Designing a minibinder against a flavodoxin-like fold protein

The target is Flavodoxin-like fold domain-containing protein.

Target sequence: MRTLVIVAHPDIEKSRINKRWIEELEKYSDEITVHELYKVAPNWEFNIEEEQKLLVEHDRYIFQFPLYWYSSPPLLKKWFDDVLTYGFAYGSKGDKVKGKEFGLAISIGGLEKDYKDSGITMDELTKPFHATCLYTGMEFIPSFYLYGAEYKLSDEAINKSAPEYVQYVMNKKYSNI

Starting binder: MEQTFLEASQEFLEMIRKGKSTVEELSAQLDKVERQAPNATEEERRRYQAELAALRAENAANI

Backbone model:
Amino acid sequence: MRTLVIVAHPDIEKSRINKRWIEELEKYSDEITVHELYKVAPNWEFNIEEEQKLLVEHDRYIFQFPLYWYSSPPLLKKWFDDVLTYGFAYGSKGDKVKGKEFGLAISIGGLEKDYKDSGITMDELTKPFHATCLYTGMEFIPSFYLYGAEYKLSDEAINKSAPEYVQYVMNKKYSNI
Amino acid sequence: MEQTFLEASQEFLEMIRKGKSTVEELSAQLDKVERQAPNATEEERRRYQAELAALRAENAANI
């Protein structure tokens, strides 16, 4: 199994979490491809054929990003709009991502209690991604979250998350739909 | 002996400044702050909220 990790972070050098996660993923380059949208498209223009080739070549897609205003950084939205086209991801003969696994890896400023039943939940916030999977035939797998970034988590807590994240990215235990 | 709002909130803010806490430790201390909030003066709550907002804003770039 080959996993494509699509990273959308506008300033990765400032991110304690996303930077550390990438560093850990790079130890498994035979199985994991890291693709940083803000680095490959600094002018916000994608080579659509190359992006689609990456999708065809991998079995699982993990979208890694910080939670900004209850959503992703905007270049990720543009990537979806540009890359998941009629005739590739949906529509007549658009079966090229059908059956691929789709997961989210989100670093979150707030604490987990802020996203419990008494407020807006992460399940609610991720519904647009789930809907995209339903429409394209991708399999939406459980998400991976790390909370507390605005509360300045310890280096130890962030470092512990890195091998856990690799296990998530490479895990073969997700149920089939 | 429960912490007062001032004691709980000052400890929480210091935990954030030091950057040596887990999510679980931060959540537990925040629970103590929230339990004491009804007992706080308006000035104590305003100062705490302002200091917390400033720390979170400073750390938001690190997400």
């Amino acid at each position: 199994m080959r996993t494509l990790v699509i990273v959308a972070h506008p300033d990765i050098e400032k991110s304690r979490i996303n930077k550390r996660w990438i560093e850990e993923l790079e130890k498994y380059s035979d199985e994991i491809t890291v693709h940083e949208l803000y680095k490959v498209a600094p002018n916000w223009e994608f080579n659509i054929e190359e992006e689609q080739k990456l999708l065809v070549e991998h079995d699982r897609y993990i979208f890694q990003f910080p939670l900004y205003w209850y959503s992703s950084p905007p270049l990720l939205k543009k990537w979806f709009d540009d890359v998941l086209t009629y005739g590739f991801a949906y529509g007549s003969k658009g079966d090229k991502v059908k059956g691929k696994e789709f997961g989210l890896a989100i670093s979150i400023g707030g604490l987990e209690k802020d996203y419990k039943d008494s407020g807006i939940t992460m399940d609610e916030l991720t519904k647009p991604f789930h809907a995209t999977c339903l429409y394209t035939g991708m399999e939406f797998i459980p998400s991976f979250y790390l909370y507390g970034a605005e509360y300045k988590l310890s280096d130890e807590a962030i470092n512990k998350s890195a091998p856990e994240y690799v296990q998530y990215v490479m895990n073969k235990k997700y149920s089939n739909i | 002996m429960e912490q007062t709002f001032l004691e709980a909130s000052q400890e929480f803010l210091e935990m954030i400044r030091k950057g040596k806490s887990t999510v679980e430790e931060l959540s537990a201390q925040l629970d103590k702050v929230e339990r004491q909030a009804p007992n706080a003066t308006e000035e104590e709550r305003r100062r705490y909220q302002a200091e917390l907002a400033a720390l979170r804003a400073e750390n938001a770039a690190n997400i």

Every structure and binding effect described here is a computational prediction, not a measurement.

Problem: How does the starting binder respond to Asn59Arg/Ala60His in its third helix?

Solution: The modelled interaction gets much weaker. Asn59 hydrogen-bonds to the backbone of target Glu150, and Ala60 rests against that residue. Neither larger replacement holds a lasting contact, so the start remains the incumbent.

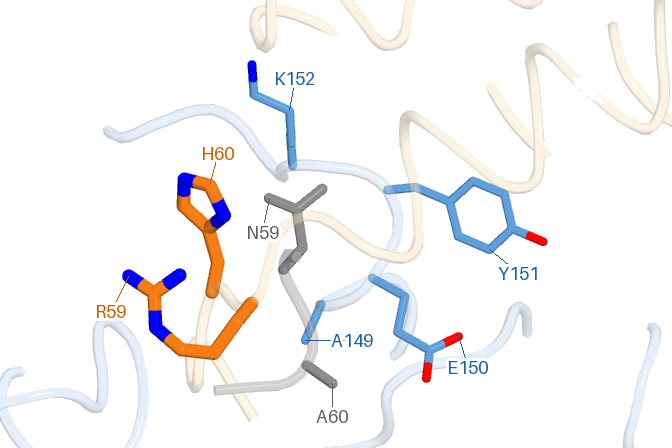
Asn59Arg/Ala60His near target Glu150 and Tyr151, with old side chains gray, new ones orange and target residues blue. Only one of the repeated predictions is pictured each time, with dashes for its possible hydrogen bonds; the description keeps to bonds found in a majority of the models.

Problem: What follows from Ser27Asp/Ile63Lys, in the second helix and at the C-terminus?

Solution: Predicted binding is about unchanged, and the incumbent stays. Lys63 keeps the backbone hydrogen bonds to target His9 and Ser15 and adds a salt bridge to Glu150. Asp27, however, brings negative charge near target Glu112, so the effects may cancel.

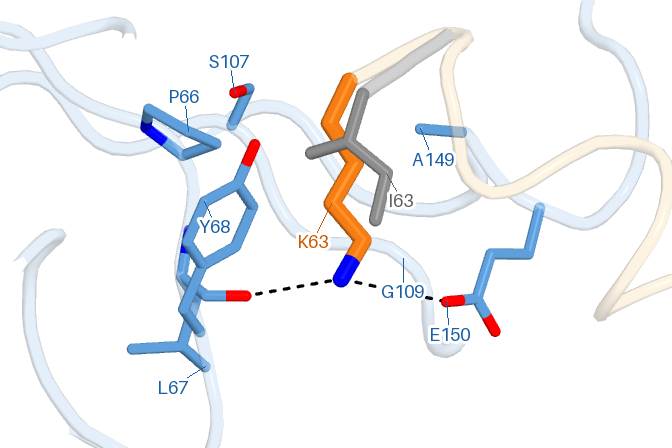
Ile63Lys among target Pro66, Tyr68 and Glu150.

Problem: What does Asn62Asp do at the end of the third helix?

Solution: This design is expected to be a stronger binder and becomes the incumbent. Asp62 retains asparagine's backbone hydrogen bond to target Arg16, adds one to target Ile17, and forms a salt bridge with Arg16. Adding a complementary charge without changing size probably explains the gain.

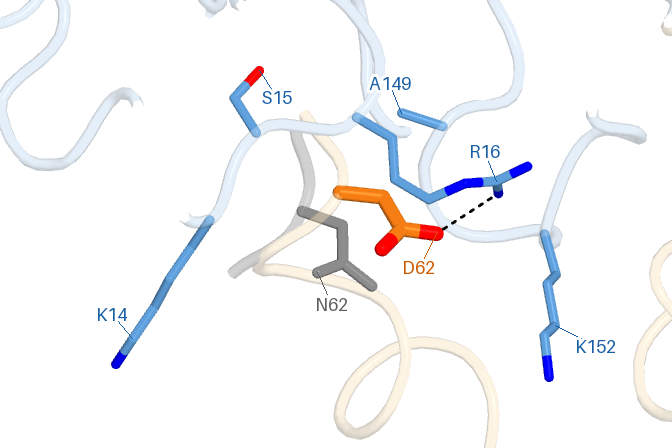
Asn62Asp beside target Ser15 and Arg16.

Problem: How does Ala60Glu/Ala61Val fare in the same helix?

Solution: The modelled interaction weakens, and the pair is dropped. Both alanines only graze the target. Val61 adds little, while Glu60 sits near target Glu150, suggesting charge repulsion.

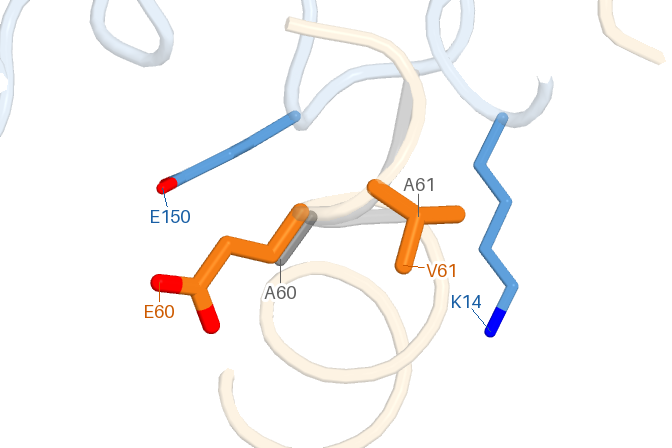
Ala60Glu/Ala61Val with target Lys14 and Glu150.

Problem: What comes of Ile16Ser/Asn59Lys, in the first and third helices?

Solution: A much weaker binder is expected, with no reliable placement on the target. The trial removes both Ile16's hydrophobic contact with target Tyr151 and Asn59's hydrogen bond to target Glu150. Either loss could be responsible, and the incumbent stands.

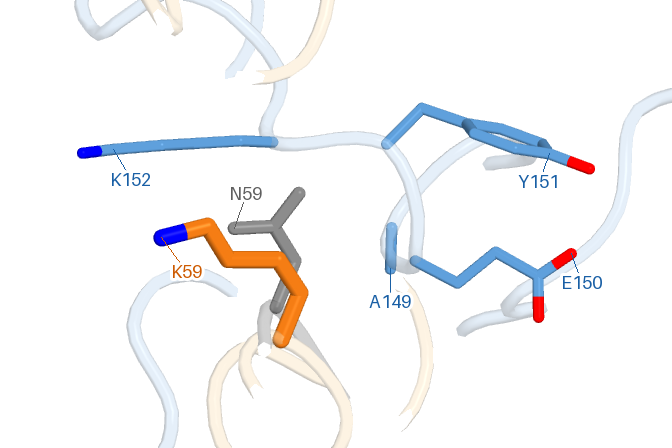
Asn59Lys near target Glu150 and Lys152.

Problem: What is the effect of Ser21His/Asp62Met, in the first loop and third helix?

Solution: The modelled interaction gets far weaker, so neither is kept. Uncharged Met62 gives up the salt bridge to target Arg16 and the backbone bond to target Ile17. His21 trades a backbone pairing with target Ser154 for a bond to the Tyr151 backbone, and binder Val23 loses its hydrophobic contacts.

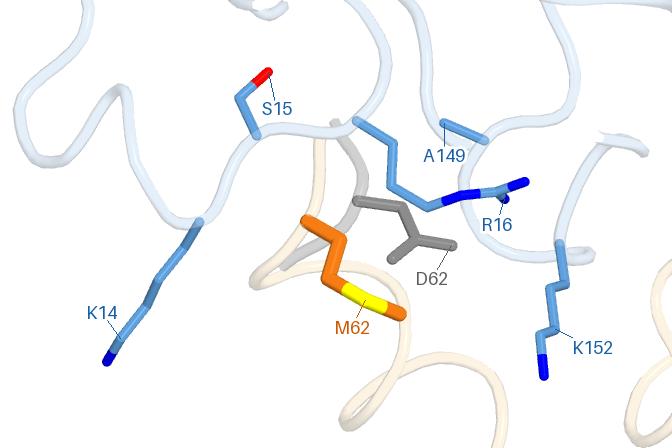
Asp62Met beside target Arg16 and Ala149.

Problem: How does Asn59Gln/Ala60His in the third helix compare with the incumbent?

Solution: It is expected to bind much more weakly and is set aside. His60 reaches target Tyr68 and hydrogen-bonds to Glu150, but Gln59 loses the bond to Glu150's backbone. Glutamine offers the same amide as asparagine, so reach may matter here.

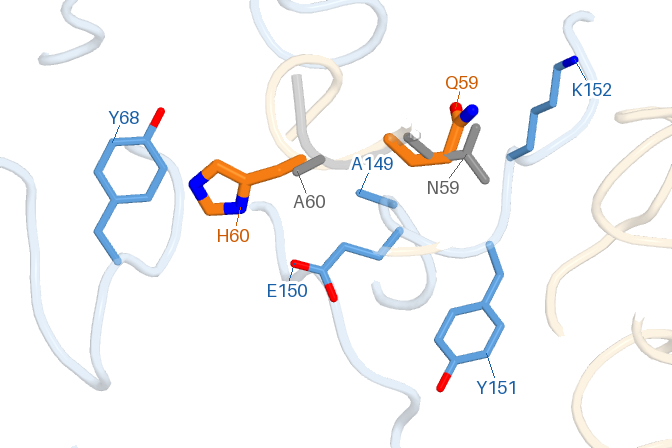
Asn59Gln/Ala60His with target Tyr68, Glu150 and Lys152.

Problem: What happens with Leu26Gly in the second helix?

Solution: The modelled interaction becomes much weaker, the binder's position turns uncertain, and leucine stays. Leu26 lies against target Tyr151. Glycine removes that hydrophobic surface and may also destabilize the helix.

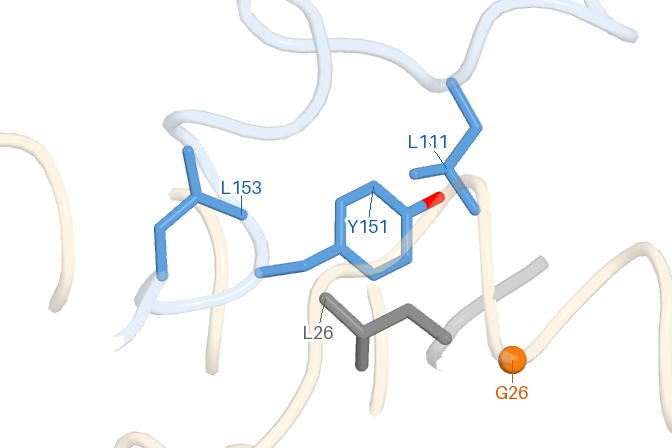
Leu26Gly, overlaid on the incumbent's pose, near target Leu111, Tyr151 and Leu153.

Problem: Where does Lys20Asn/Ala61Glu, in the first loop and third helix, leave the design?

Solution: Expected binding hardly moves, and the incumbent remains. Position 20 stays peripheral, while Glu61 gains a salt bridge with target Lys14. Such a bridge may be worth little if water competes for both charges.

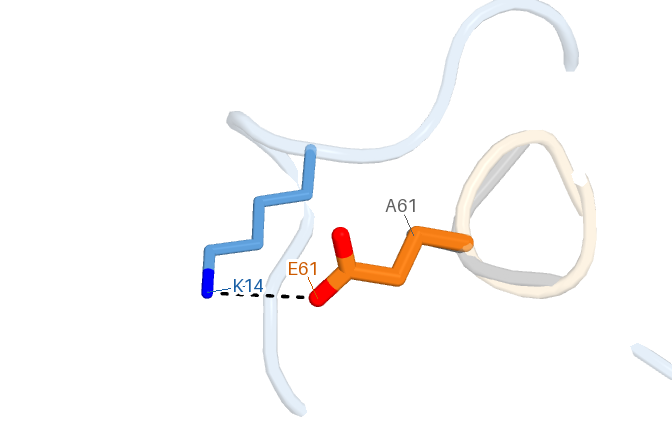
Ala61Glu beside target Lys14.

Problem: How does the first loop respond to Gly19Ser/Thr22Val?

Solution: The design is expected to be a far weaker binder, without a dependable pose, and is discarded. Gly19 and Thr22 only brush the target around Leu153, so contacts explain little. The loop may need glycine's freedom to turn.

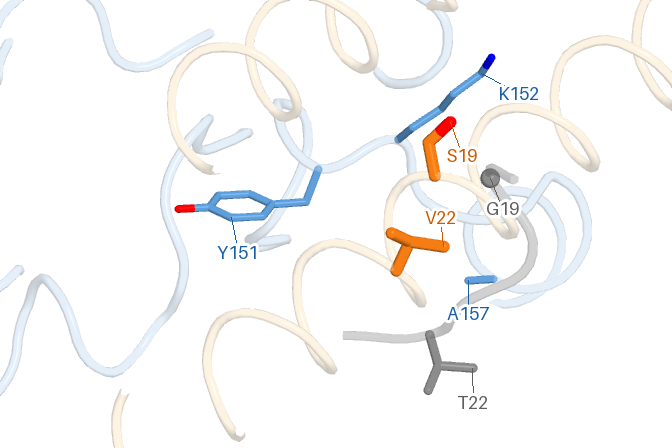
Gly19Ser/Thr22Val, overlaid on the incumbent's pose, near target Lys152 and Ala157.

Problem: What about Gly19Leu/Leu26Thr, in that loop and the second helix?

Solution: The modelled interaction is much weaker, again with no trustworthy pose, and the incumbent holds. The loop loses its glycine, and small, polar threonine replaces the leucine against target Tyr151. Either could suffice.

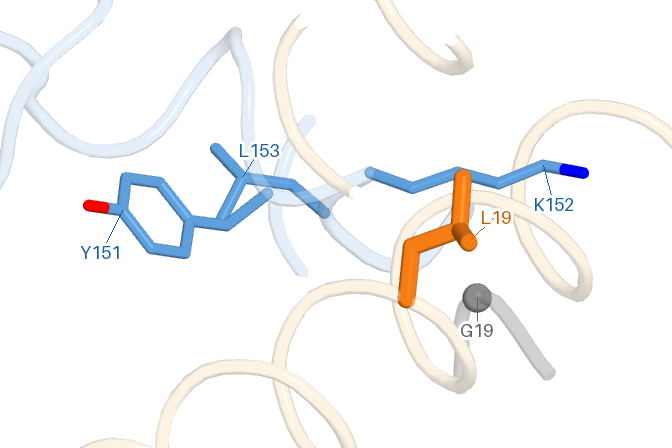
Gly19Leu, overlaid on the incumbent's pose, near target Tyr151, Lys152 and Leu153.

Problem: What does Ser21Ala/Asp62Glu do in the first loop and third helix?

Solution: A far weaker binder is predicted, and the pair is rejected. Ala21 preserves the backbone pairing with target Ser154. Glu62 keeps the charge yet loses the salt bridge to target Arg16 and the backbone bond to Ile17. This suggests that length matters at 62, though Ala21 may contribute.

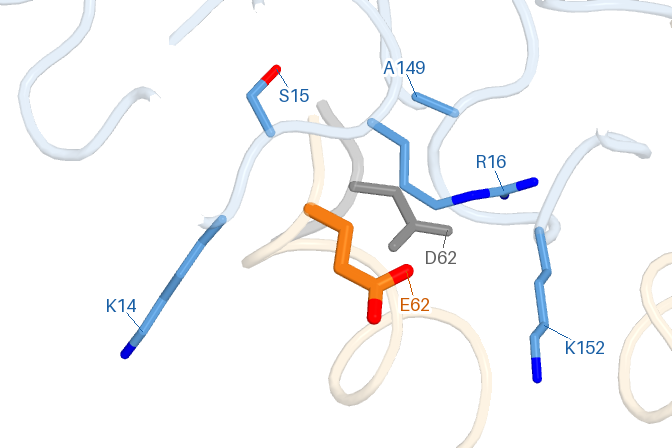
Asp62Glu beside target Ser15 and Arg16.

Problem: How does Glu34Tyr/Arg56Tyr fare in the second and third helices?

Solution: The modelled interaction weakens sharply and no pose is convincing, so both original residues stay. Glu34 forms a salt bridge with target Lys113, and Arg56 forms one with target Glu150 while hydrogen-bonding to Tyr151. Neutral tyrosines cannot supply those charge pairs.

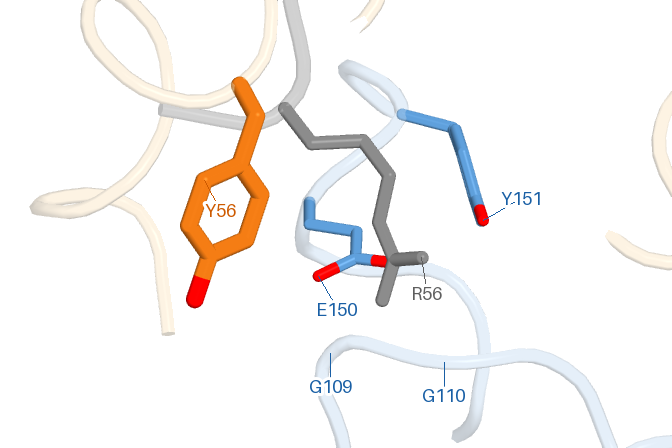
Arg56Tyr near target Glu150 and Tyr151.

Problem: What results from Val23Glu/Leu30Val in the second helix?

Solution: The modelled interaction gets stronger, making this the incumbent. Glu23 keeps valine's contact with target Tyr147, exchanges Leu153 for Leu111, and hydrogen-bonds to the Glu112 backbone, despite that residue's like charge. Val30 still meets target Leu111 and Lys113. The new bond may help, but neither replacement is tested alone.

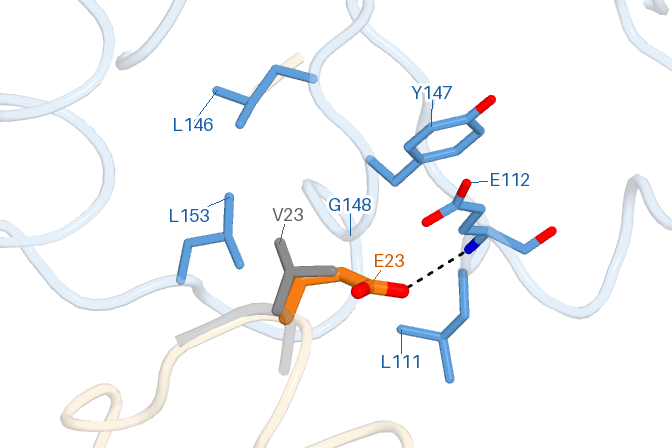
Val23Glu among target Leu111, Glu112 and Tyr147.

Problem: What is the effect of Phe12Ile/Ile63Ser, in the first helix and at the C-terminus?

Solution: A stronger binder is expected, and it takes over as the incumbent. Ser63 exchanges isoleucine's packing around target Pro66 and Ala149 for side-chain hydrogen bonds to Ser107, and its backbone regains the bond to His9. These polar contacts may outweigh Ile12's loss of phenylalanine's contact with target Tyr151, though the shares cannot be separated.

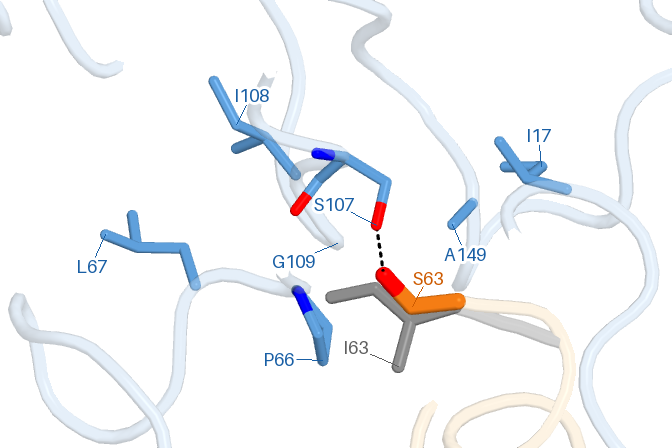
Ile63Ser among target Pro66, Ser107 and Ala149.

Problem: How does the third helix respond to Leu55Arg/Asn59Trp?

Solution: The modelled interaction gets much weaker, and the incumbent is retained. Arg55, like leucine, only skims target Glu150. Trp59 still lies against target Glu150 and Lys152 but lacks asparagine's bond to the backbone, a plausible cause.

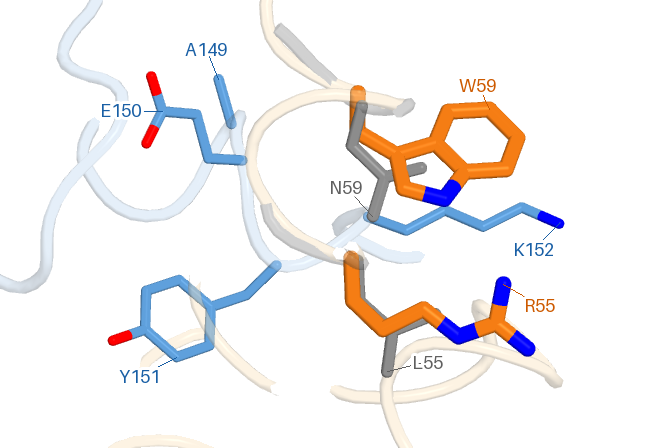
Leu55Arg/Asn59Trp near target Glu150 and Lys152.

Problem: What does Ala60Pro do late in the third helix?

Solution: It is expected to make a much weaker binder, so alanine stays. Position 60 remains at the fringe of target Glu150, but binder Asp62 loses its salt bridge and backbone bonds to target Arg16 and Ile17. Proline probably distorts the helix that positions it.

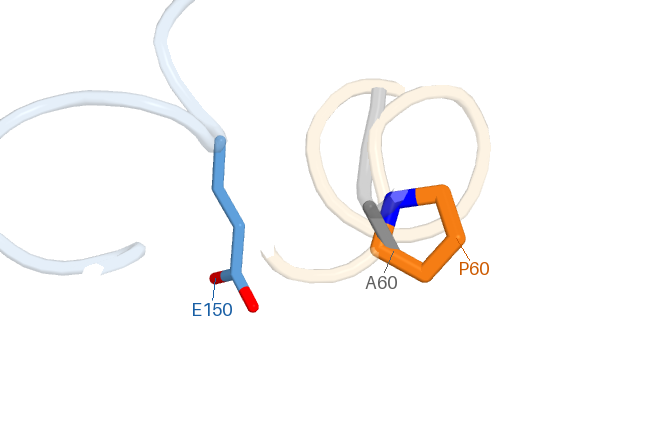
Ala60Pro beside target Glu150.

Problem: What comes of Ile16Val/Ser21Pro, in the first helix and the following loop?

Solution: The modelled interaction is far weaker, leaving the incumbent in place. Val16 still touches target Tyr151, and Pro21 keeps the pairing with target Ser154 while adding contact with Lys152. Binder Glu23 and Asp62 lose some packing, but the contacts do not clearly explain so large a drop.

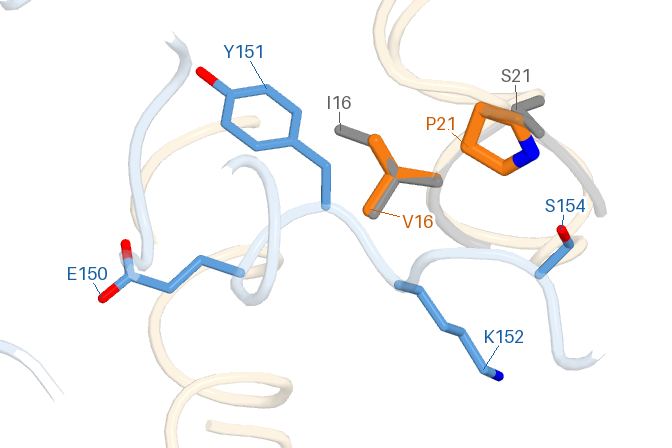
Ile16Val/Ser21Pro near target Tyr151, Lys152 and Ser154.

The best design carries Phe12Ile/Val23Glu/Leu30Val/Asn62Asp/Ile63Ser. It is expected to be a much stronger binder than the start, and its interface is modelled with confidence.

Final binder: MEQTFLEASQEILEMIRKGKSTEEELSAQVDKVERQAPNATEEERRRYQAELAALRAENAADS

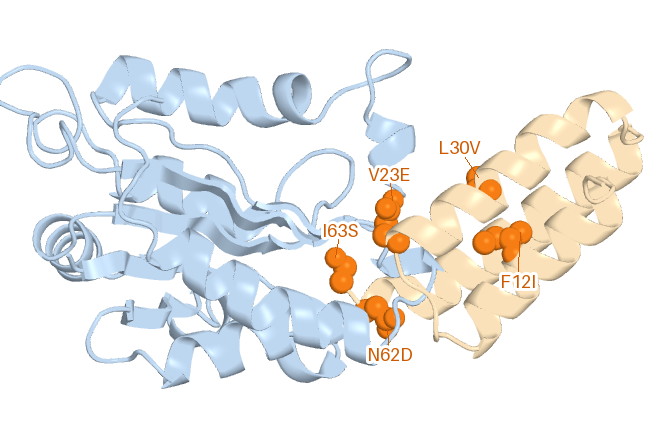
The final complex, with the target pale blue, the binder pale orange and side chains that differ from the start as orange spheres.

The predictions favor hydrophobic side chains at binder positions 16, 26 and 52 around target Tyr151, with Leu26 the best supported. They favor charge pairs from binder Asp31 and Glu34 to target Lys113, and from binder Arg56 to target Glu150. Binder Glu23 and Val30 cover target Leu111, while the backbone of binder Ser21 pairs with target Ser154.

Toward the binder's C-terminus, the predictions favor short polar residues: Asn59 for the target's Glu150 backbone, Asp62 for its Arg16, and Ser63 for its Ser107. They disfavor glycine at 26 and proline at 60. With less certainty, since these replacements come in pairs, they also argue against longer side chains at 59 or 62, negative charge at 60, smaller residues at 16, and changes to Gly19 or Ser21.